# Reading an antibody interface with a DUF4160 protein

The target is a DUF4160 domain-containing protein, or possibly one domain of it: MPVVLRVNGYKFWFYEADVNGPPHVHVGREGKEAKFWLDPIREARAGRFKSFELSDIKRIIEDNHAFLLAAWESEKSKHVNS

The starting binder is an antibody Fv: VH: QVQLQQSRAELARPGASVKMSCKASGYSFNFPVIQWVKQRPGQALEWIGYILSILDHSKNNQKFKDKATLTADKSSSTAYMQLSSLTSDDSAVYYCARQYGRTFYWGQGTTLTVSS VL: DIVLTQSPAILSVTPGDSVSLSCRASQSVKKFLHWYQQRSHESPRLLITYGTKRASGIPSRFSGNGSGTDFTLNINSVETEDFGMYFCQQTYMVPWTFGGGTKLEIK

Predicted structure:
């Protein structure tokens, strides 16, 4: 699973198995992992991130929303065609 | 800080092809998505497509499926658009643009003139 | 394709007036609607993103509202540098279509 976005030490990626559900992204930093829905943008699983970290992550997702949706659709299309 | 530099104006004959470039420079080379836009004089903006350079994946507006080919070279931080089978309708200014946060970076535009 | 209809096509005003520009989508684009200004012979400039969020460096006299199908760009107390073309773009669904534009001109 390639990392599709790196901002402020946060890494954003998709899992192959997730492409059949609603659009979402996984985010990690320093061994912590969270999940966010992309449509609408909403925390799905906080993981071990603190509230201020989740707020920062949400802002990064908002700032890159069109890209993250396009990247998710790219991964979905790849698995439908394989 | 981040700048998108587009290639110089082009003059072409009908039936030819041209390849335009859009190079990212400055503080960040990571441009996950580049969109391309056409504008004929005095007219509205028309979306051509995007390329996701990190994923080497593109989507075109169906209207431009056989007209425009979008590629990227990650090592040089350059996106390309090739226009084929040129007609006078292809005479326009072509922009590249990318979003970074609440800032969109737009290139200066490349003017294409197709004359018979 | 999602069609964006901008109205009015031309809006003639005097500096100091307050105006509202409309962008209506043929189907919901949720909040994925962006407003651009384009002065004569210039590249487009982002004003408002995601329906309501002002872009960096944009004066507070510009504001946006709406979601779904009906969006408005507000310019409070138009200044002389505000004359030009205004476009909306949706990024909810490919193709990422633009509206036809509104020309803001001096009366």

HC and LC mark the antibody's heavy and light chains, numbered sequentially along each, and unprefixed residues are the target's. Every structure and binding change here is a computational prediction, not an observation.

The site is largely helical. The HC meets the hydrophobic F67, A70 and A71, while the LC covers H65 and L69 and forms salt bridges with E62 and the loop residue D39. Each variant is compared with the template, the best design so far.

## 1. HC P32D and HC L55D

I'm tempted to drop HC P32D with HC L55D from the panel. Would we miss a better binder? No, predicted binding declines sharply.

HC P32 rests against F67, and HC L55 against V4 and A71. The variant cannot be placed reliably on the target. Burying carboxylates against nonpolar surface is probably costly, though either change could be responsible.

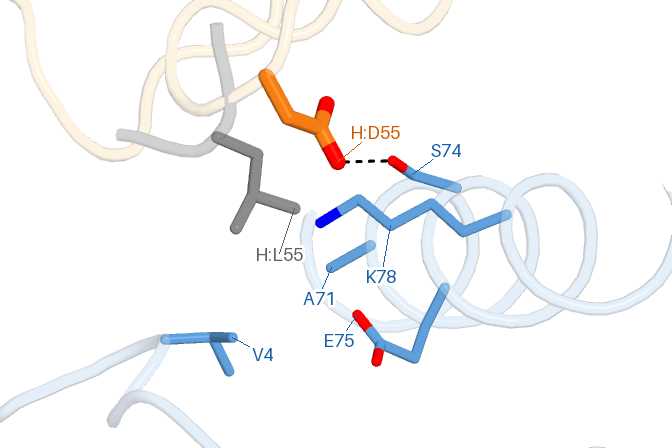
HC L55D near V4 and A71, with the old side chain gray, the new one orange and target residues blue. Dashes in these pictures mark polar contacts in a single prediction; the discussion ignores those that don't recur across predictions.

## 2. HC Y50V

Is HC Y50V a stronger binder, a weaker binder, or no different? Weaker, by prediction.

The tyrosine in CDR-H2 lies against A70. With valine the binding pose is uncertain, so the contacts cannot tell us why.

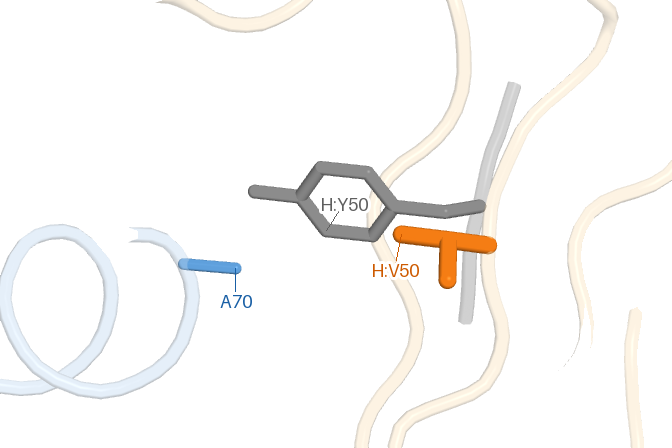
HC Y50V beside A70.

## 3. HC L55T and LC F32I

Would swapping the template for HC L55T with LC F32I improve our hit? No, it is a large predicted setback.

Threonine puts a shorter, more polar group where leucine meets V4 and A71. Isoleucine replaces the ring covering H65 and L69. No dependable pose emerges, and the two effects cannot be separated.

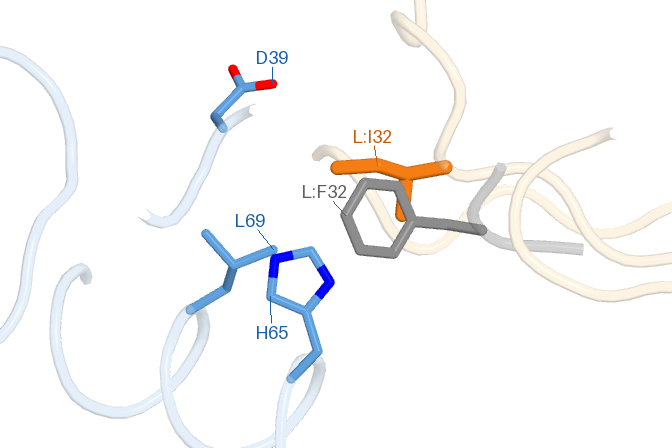
LC F32I near D39, H65 and L69.

## 4. HC Y50A and LC K31N

Would leaving out HC Y50A with LC K31N cost us a better binder? No, it is predicted to bind about the same.

Alanine gives up the A70 contact, and asparagine loses the lysine's faint touch on H65. The tyrosine therefore seems dispensable, at least in this pairing. Why valine fares worse remains unexplained.

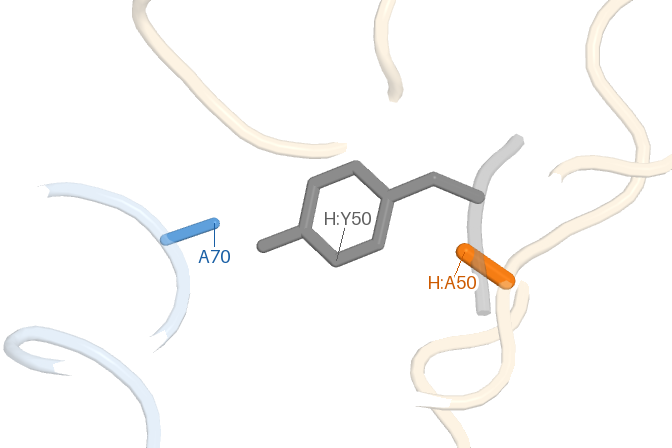
HC Y50A beside A70.

## 5. HC L55I and LC Y92R

Which bin takes HC L55I with LC Y92R: stronger, weaker or unchanged? Much weaker, the model says.

Isoleucine keeps the hydrophobicity next to V4 and A71 but branches closer to the backbone. Arginine replaces a tyrosine that only grazes D39. The pose becomes unreliable. Every variant altering HC L55 so far fares badly, but each carries a second change.

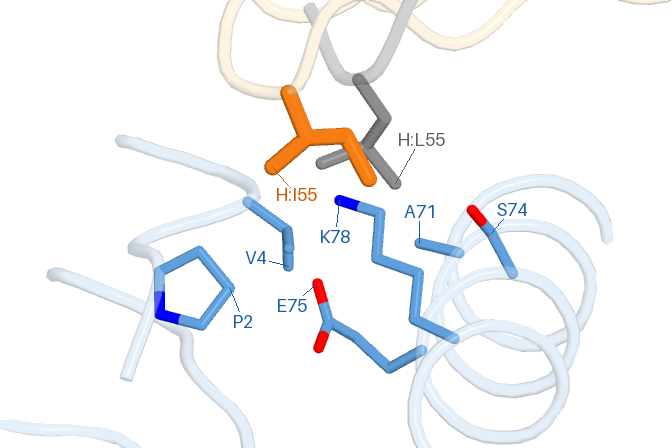
HC L55I near V4 and A71.

## 6. HC R102I

Should HC R102I replace the template? No, it is a computed setback.

This CDR-H3 arginine only brushes D63, and the isoleucine variant has no trustworthy pose. Even a light contact may matter when it holds positive charge near an acidic patch.

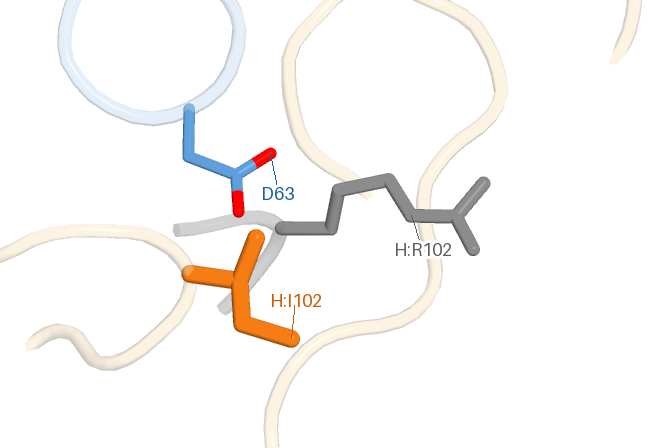
HC R102I beside D63.

## 7. HC Q99R

Suppose I drop HC Q99R. Do I miss an improvement? No, expected binding falls steeply.

The glutamine sits at the edge of contact with D63 and A66. Arginine could in principle pair with D63, yet the complex cannot be modelled with confidence. Perhaps the longer side chain lacks room.

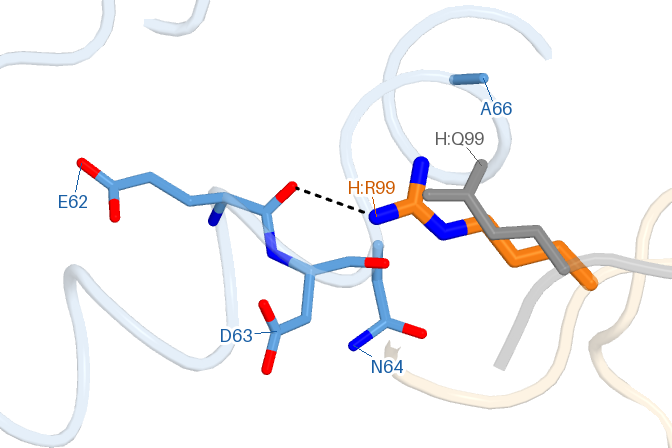
HC Q99R near D63 and A66.

## 8. LC T91Y

Stronger, weaker or unchanged: where does LC T91Y belong? Much stronger in prediction, and it becomes the template.

Threonine in CDR-L3 scarcely reaches A66. Tyrosine lies against H65, A66 and L69 and hydrogen-bonds to H65, apparently filling unused space along the helix.

The neighbors adjust too. HC Q99 gains a hydrogen bond to the D63 backbone, LC F32 meets D39, and LC Y50 moves its hydrogen bond from the backbone of A66 to that of I41.

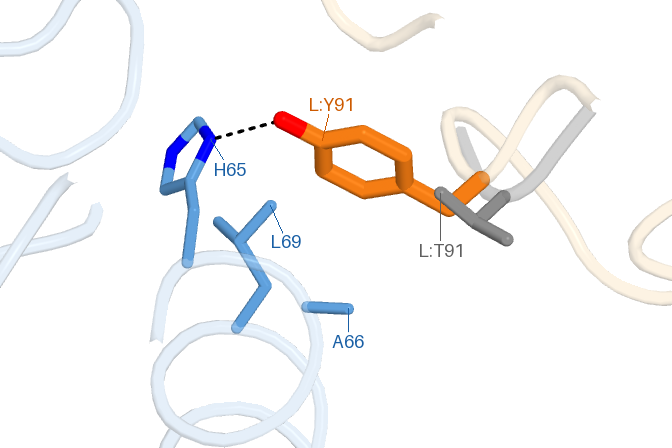
LC T91Y with H65, A66 and L69.

## 9. LC F32A

Would adopting LC F32A improve our hit? Yes, predicted binding improves, and we carry it forward.

The phenylalanine contacts D39, H65 and L69, whereas alanine only skims H65. Elsewhere, LC Y92 gains a hydrogen bond to D39, LC K53 a salt bridge to D63, and HC I54 contact with F67. LC K30 loses its packing against D39, and LC Y50 its bond to I41.

With LC Y91 now covering H65 and L69, removing a neighboring ring may let the interface settle.

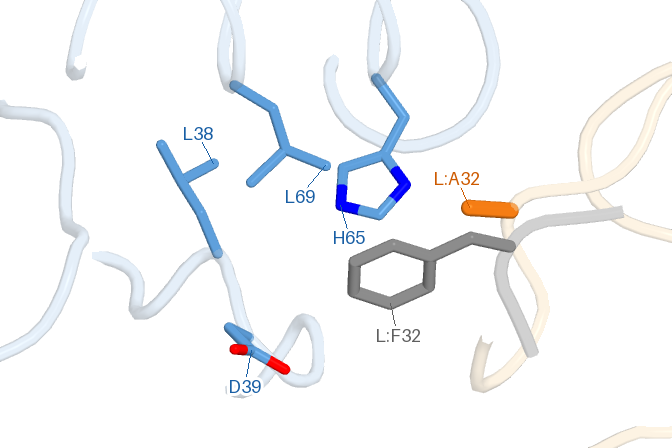
LC F32A near D39, H65 and L69.

## 10. HC S53L

If HC S53L leaves the panel, does a better binder go with it? No, modelled binding is about the same.

Neither side chain keeps contact with the target, so the extra hydrophobic surface has no partner.

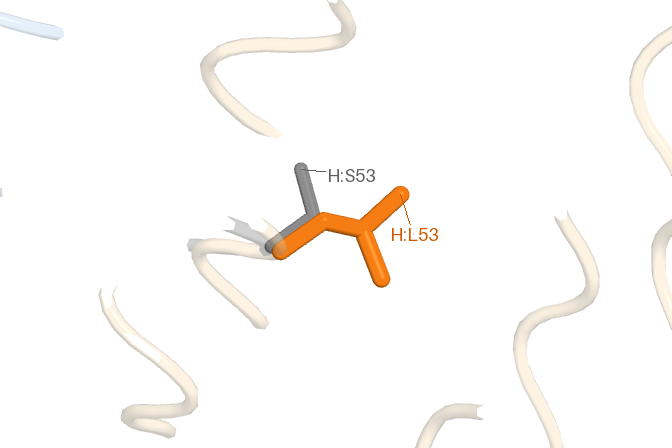
HC S53L, with no target residue close enough to draw.

## 11. HC N30T

How would you sort HC N30T: stronger, weaker or unchanged? Essentially unchanged, as computed.

Neither residue at this CDR-H1 position engages the target steadily. HC I54 loses contact with F67, apparently at little cost.

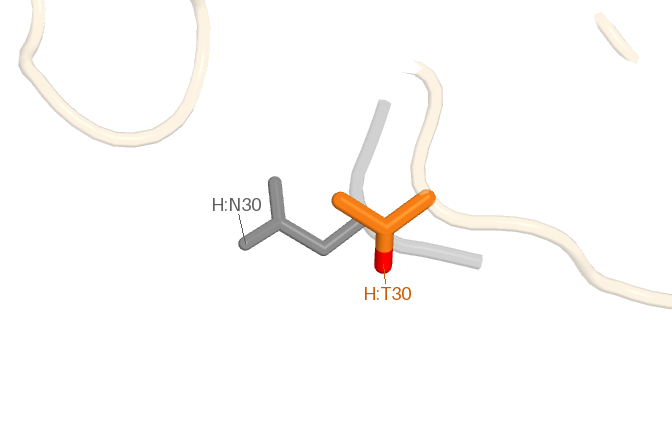
HC N30T, with no target residue within drawing range.

## 12. HC H57F and LC K53R

Is trading the template for HC H57F with LC K53R a step up? Yes, a predicted improvement, and both changes stay.

Phenylalanine extends the histidine's contact with S74 to include E73. Arginine keeps the D63 salt bridge and still lies against E62, though without the lysine's bridge to it. It also leans on R59, bringing like charges together, and HC I54 leaves F67.

Broader packing may outweigh these costs, but neither change can be credited alone.

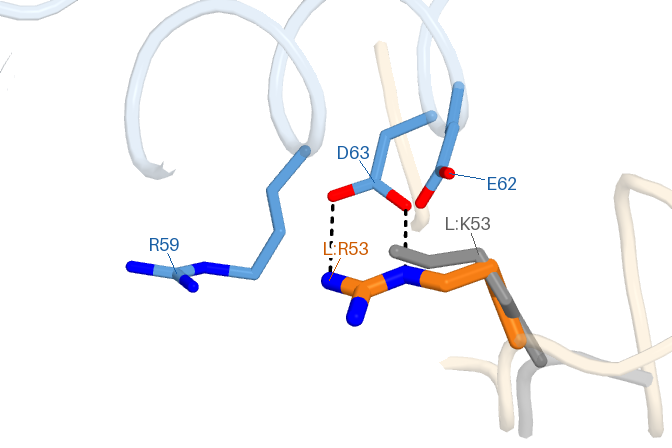
LC K53R among R59, E62 and D63.

## 13. LC Y50F

I'm inclined to discard LC Y50F. Would that forfeit a better binder? No, predicted binding declines.

Both rings contact I41, E62 and H65, so the contacts do not explain the loss. The hydroxyl forms hydrogen bonds in earlier templates, and may still suit these partly polar surroundings.

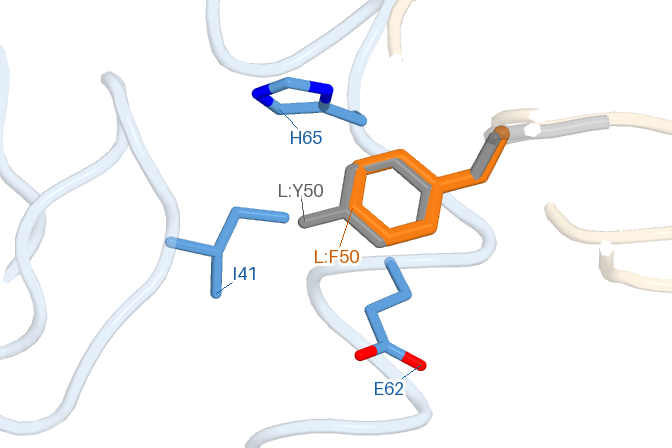
LC Y50F beside I41, E62 and H65.

## 14. LC Y92R

Does LC Y92R count as stronger, weaker or unchanged? About unchanged in the model.

A salt bridge to D39 replaces the tyrosine's hydrogen bond and packing there. LC K30 gains contact with P40 and a hydrogen bond to the D39 backbone, while LC R53 bridges to E62. Extra charged contacts may only repay the cost of shedding water.

This tolerance casts suspicion on HC L55I in variant 5, although the template differs.

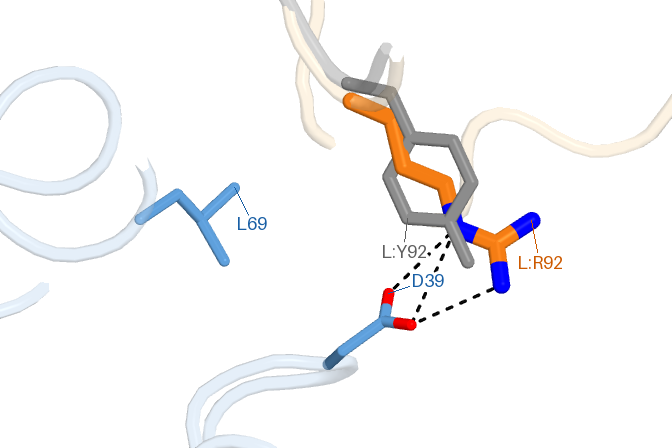
LC Y92R near D39 and L69.

## 15. HC F57Q

Would switching to HC F57Q improve the hit? No, the prediction is a lateral move.

Glutamine gives up the ring's packing against E73 and S74 and just grazes S74 and K78, while LC W96 gains contact with A66. A ring seems optional here, which hints, without proof, that LC K53R matters more in variant 12.

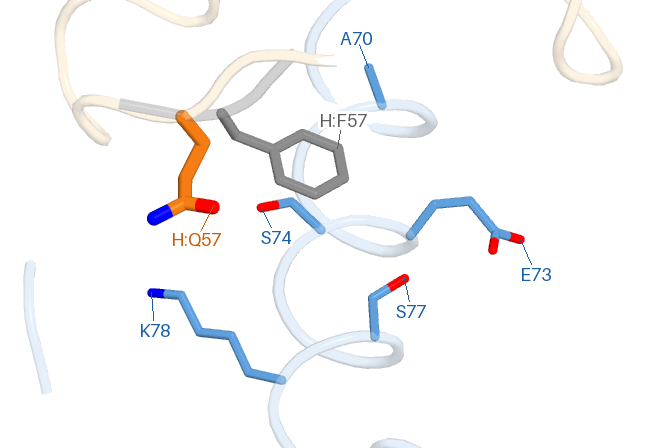
HC F57Q near E73, S74 and K78.

## 16. LC Y50R and LC Y92N

Would cutting LC Y50R with LC Y92N mean missing a better binder? No, computed binding drops greatly.

Arginine keeps contact with E62 and hydrogen-bonds to H65, but abandons the ring's packing on I41 and H65. Asparagine hardly reaches D39. LC Y91 loses its own hydrogen bond to H65, and new contacts from LC K30 to D39 and LC R53 to E62 do not appear to compensate.

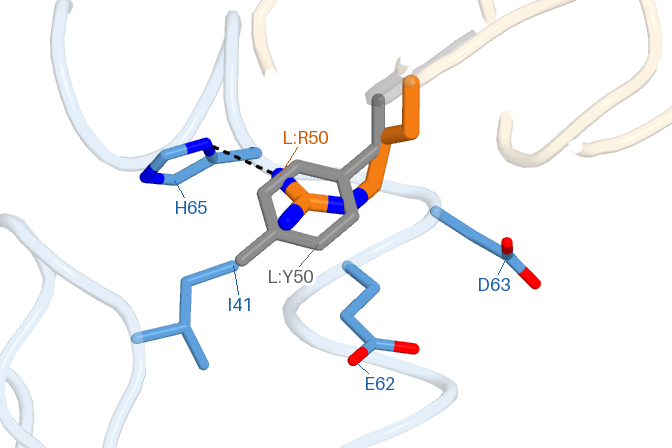
LC Y50R near I41, E62, D63 and H65.

## 17. LC Y50R

Which bin fits LC Y50R alone: stronger, weaker or unchanged? Far weaker, by prediction.

Arginine again leaves I41 and bonds to H65, while LC Y91 loses both its hydrogen bond and its packing there. LC R53 shifts from R59 into a salt bridge with E62. This change suffices for a large loss, plausibly because it removes one tyrosine from H65 and dislodges another.

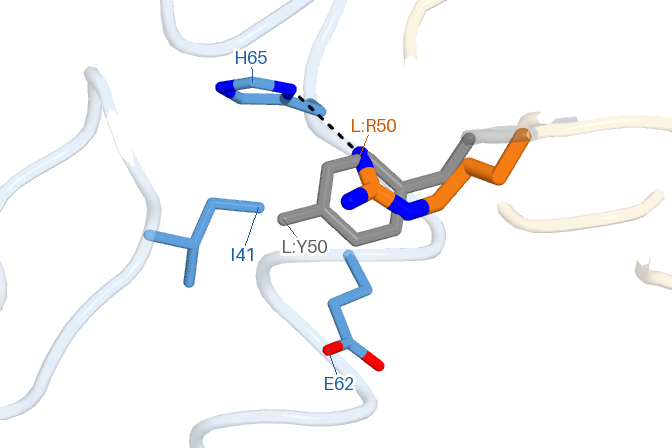
LC Y50R beside I41, E62 and H65.

## What the target wants

The best design carries HC H57F, LC F32A, LC K53R and LC T91Y, and is predicted to bind far better than the start: VH: QVQLQQSRAELARPGASVKMSCKASGYSFNFPVIQWVKQRPGQALEWIGYILSILDFSKNNQKFKDKATLTADKSSSTAYMQLSSLTSDDSAVYYCARQYGRTFYWGQGTTLTVSS VL: DIVLTQSPAILSVTPGDSVSLSCRASQSVKKALHWYQQRSHESPRLLITYGTRRASGIPSRFSGNGSGTDFTLNINSVETEDFGMYFCQQYYMVPWTFGGGTKLEIK

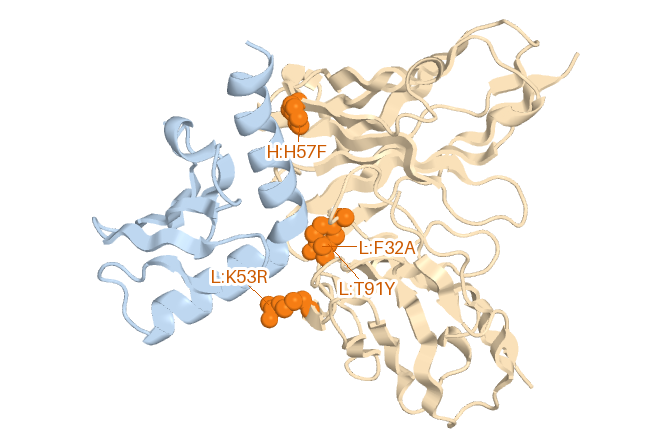
The final complex, with the target pale blue, the binder pale orange and side chains that differ from the start as orange spheres.

The predictions favor tyrosines at LC 50 and LC 91 around H65, with small alanine at LC 32 once LC Y91 is present. They favor positive charge toward the acidic residues: LC R53 and HC R102 pair with D63, and LC K30 with D39, which also accepts tyrosine or arginine at LC 92.

Nonpolar HC P32, V33, L52 and L55 cover F67, A70 and A71, though none is tested alone. HC Y100 and G101 add untested hydrogen bonds to R6 and N64. HC 30, 53 and 57 tolerate the substitutions tried.

The predictions argue against arginine at HC 99 or LC 50, phenylalanine at LC 50, valine at HC 50 and isoleucine at HC 102, and suggest caution about replacing HC L55. Positive charge seems to suit this acidic site only where it fits without disturbing the packing.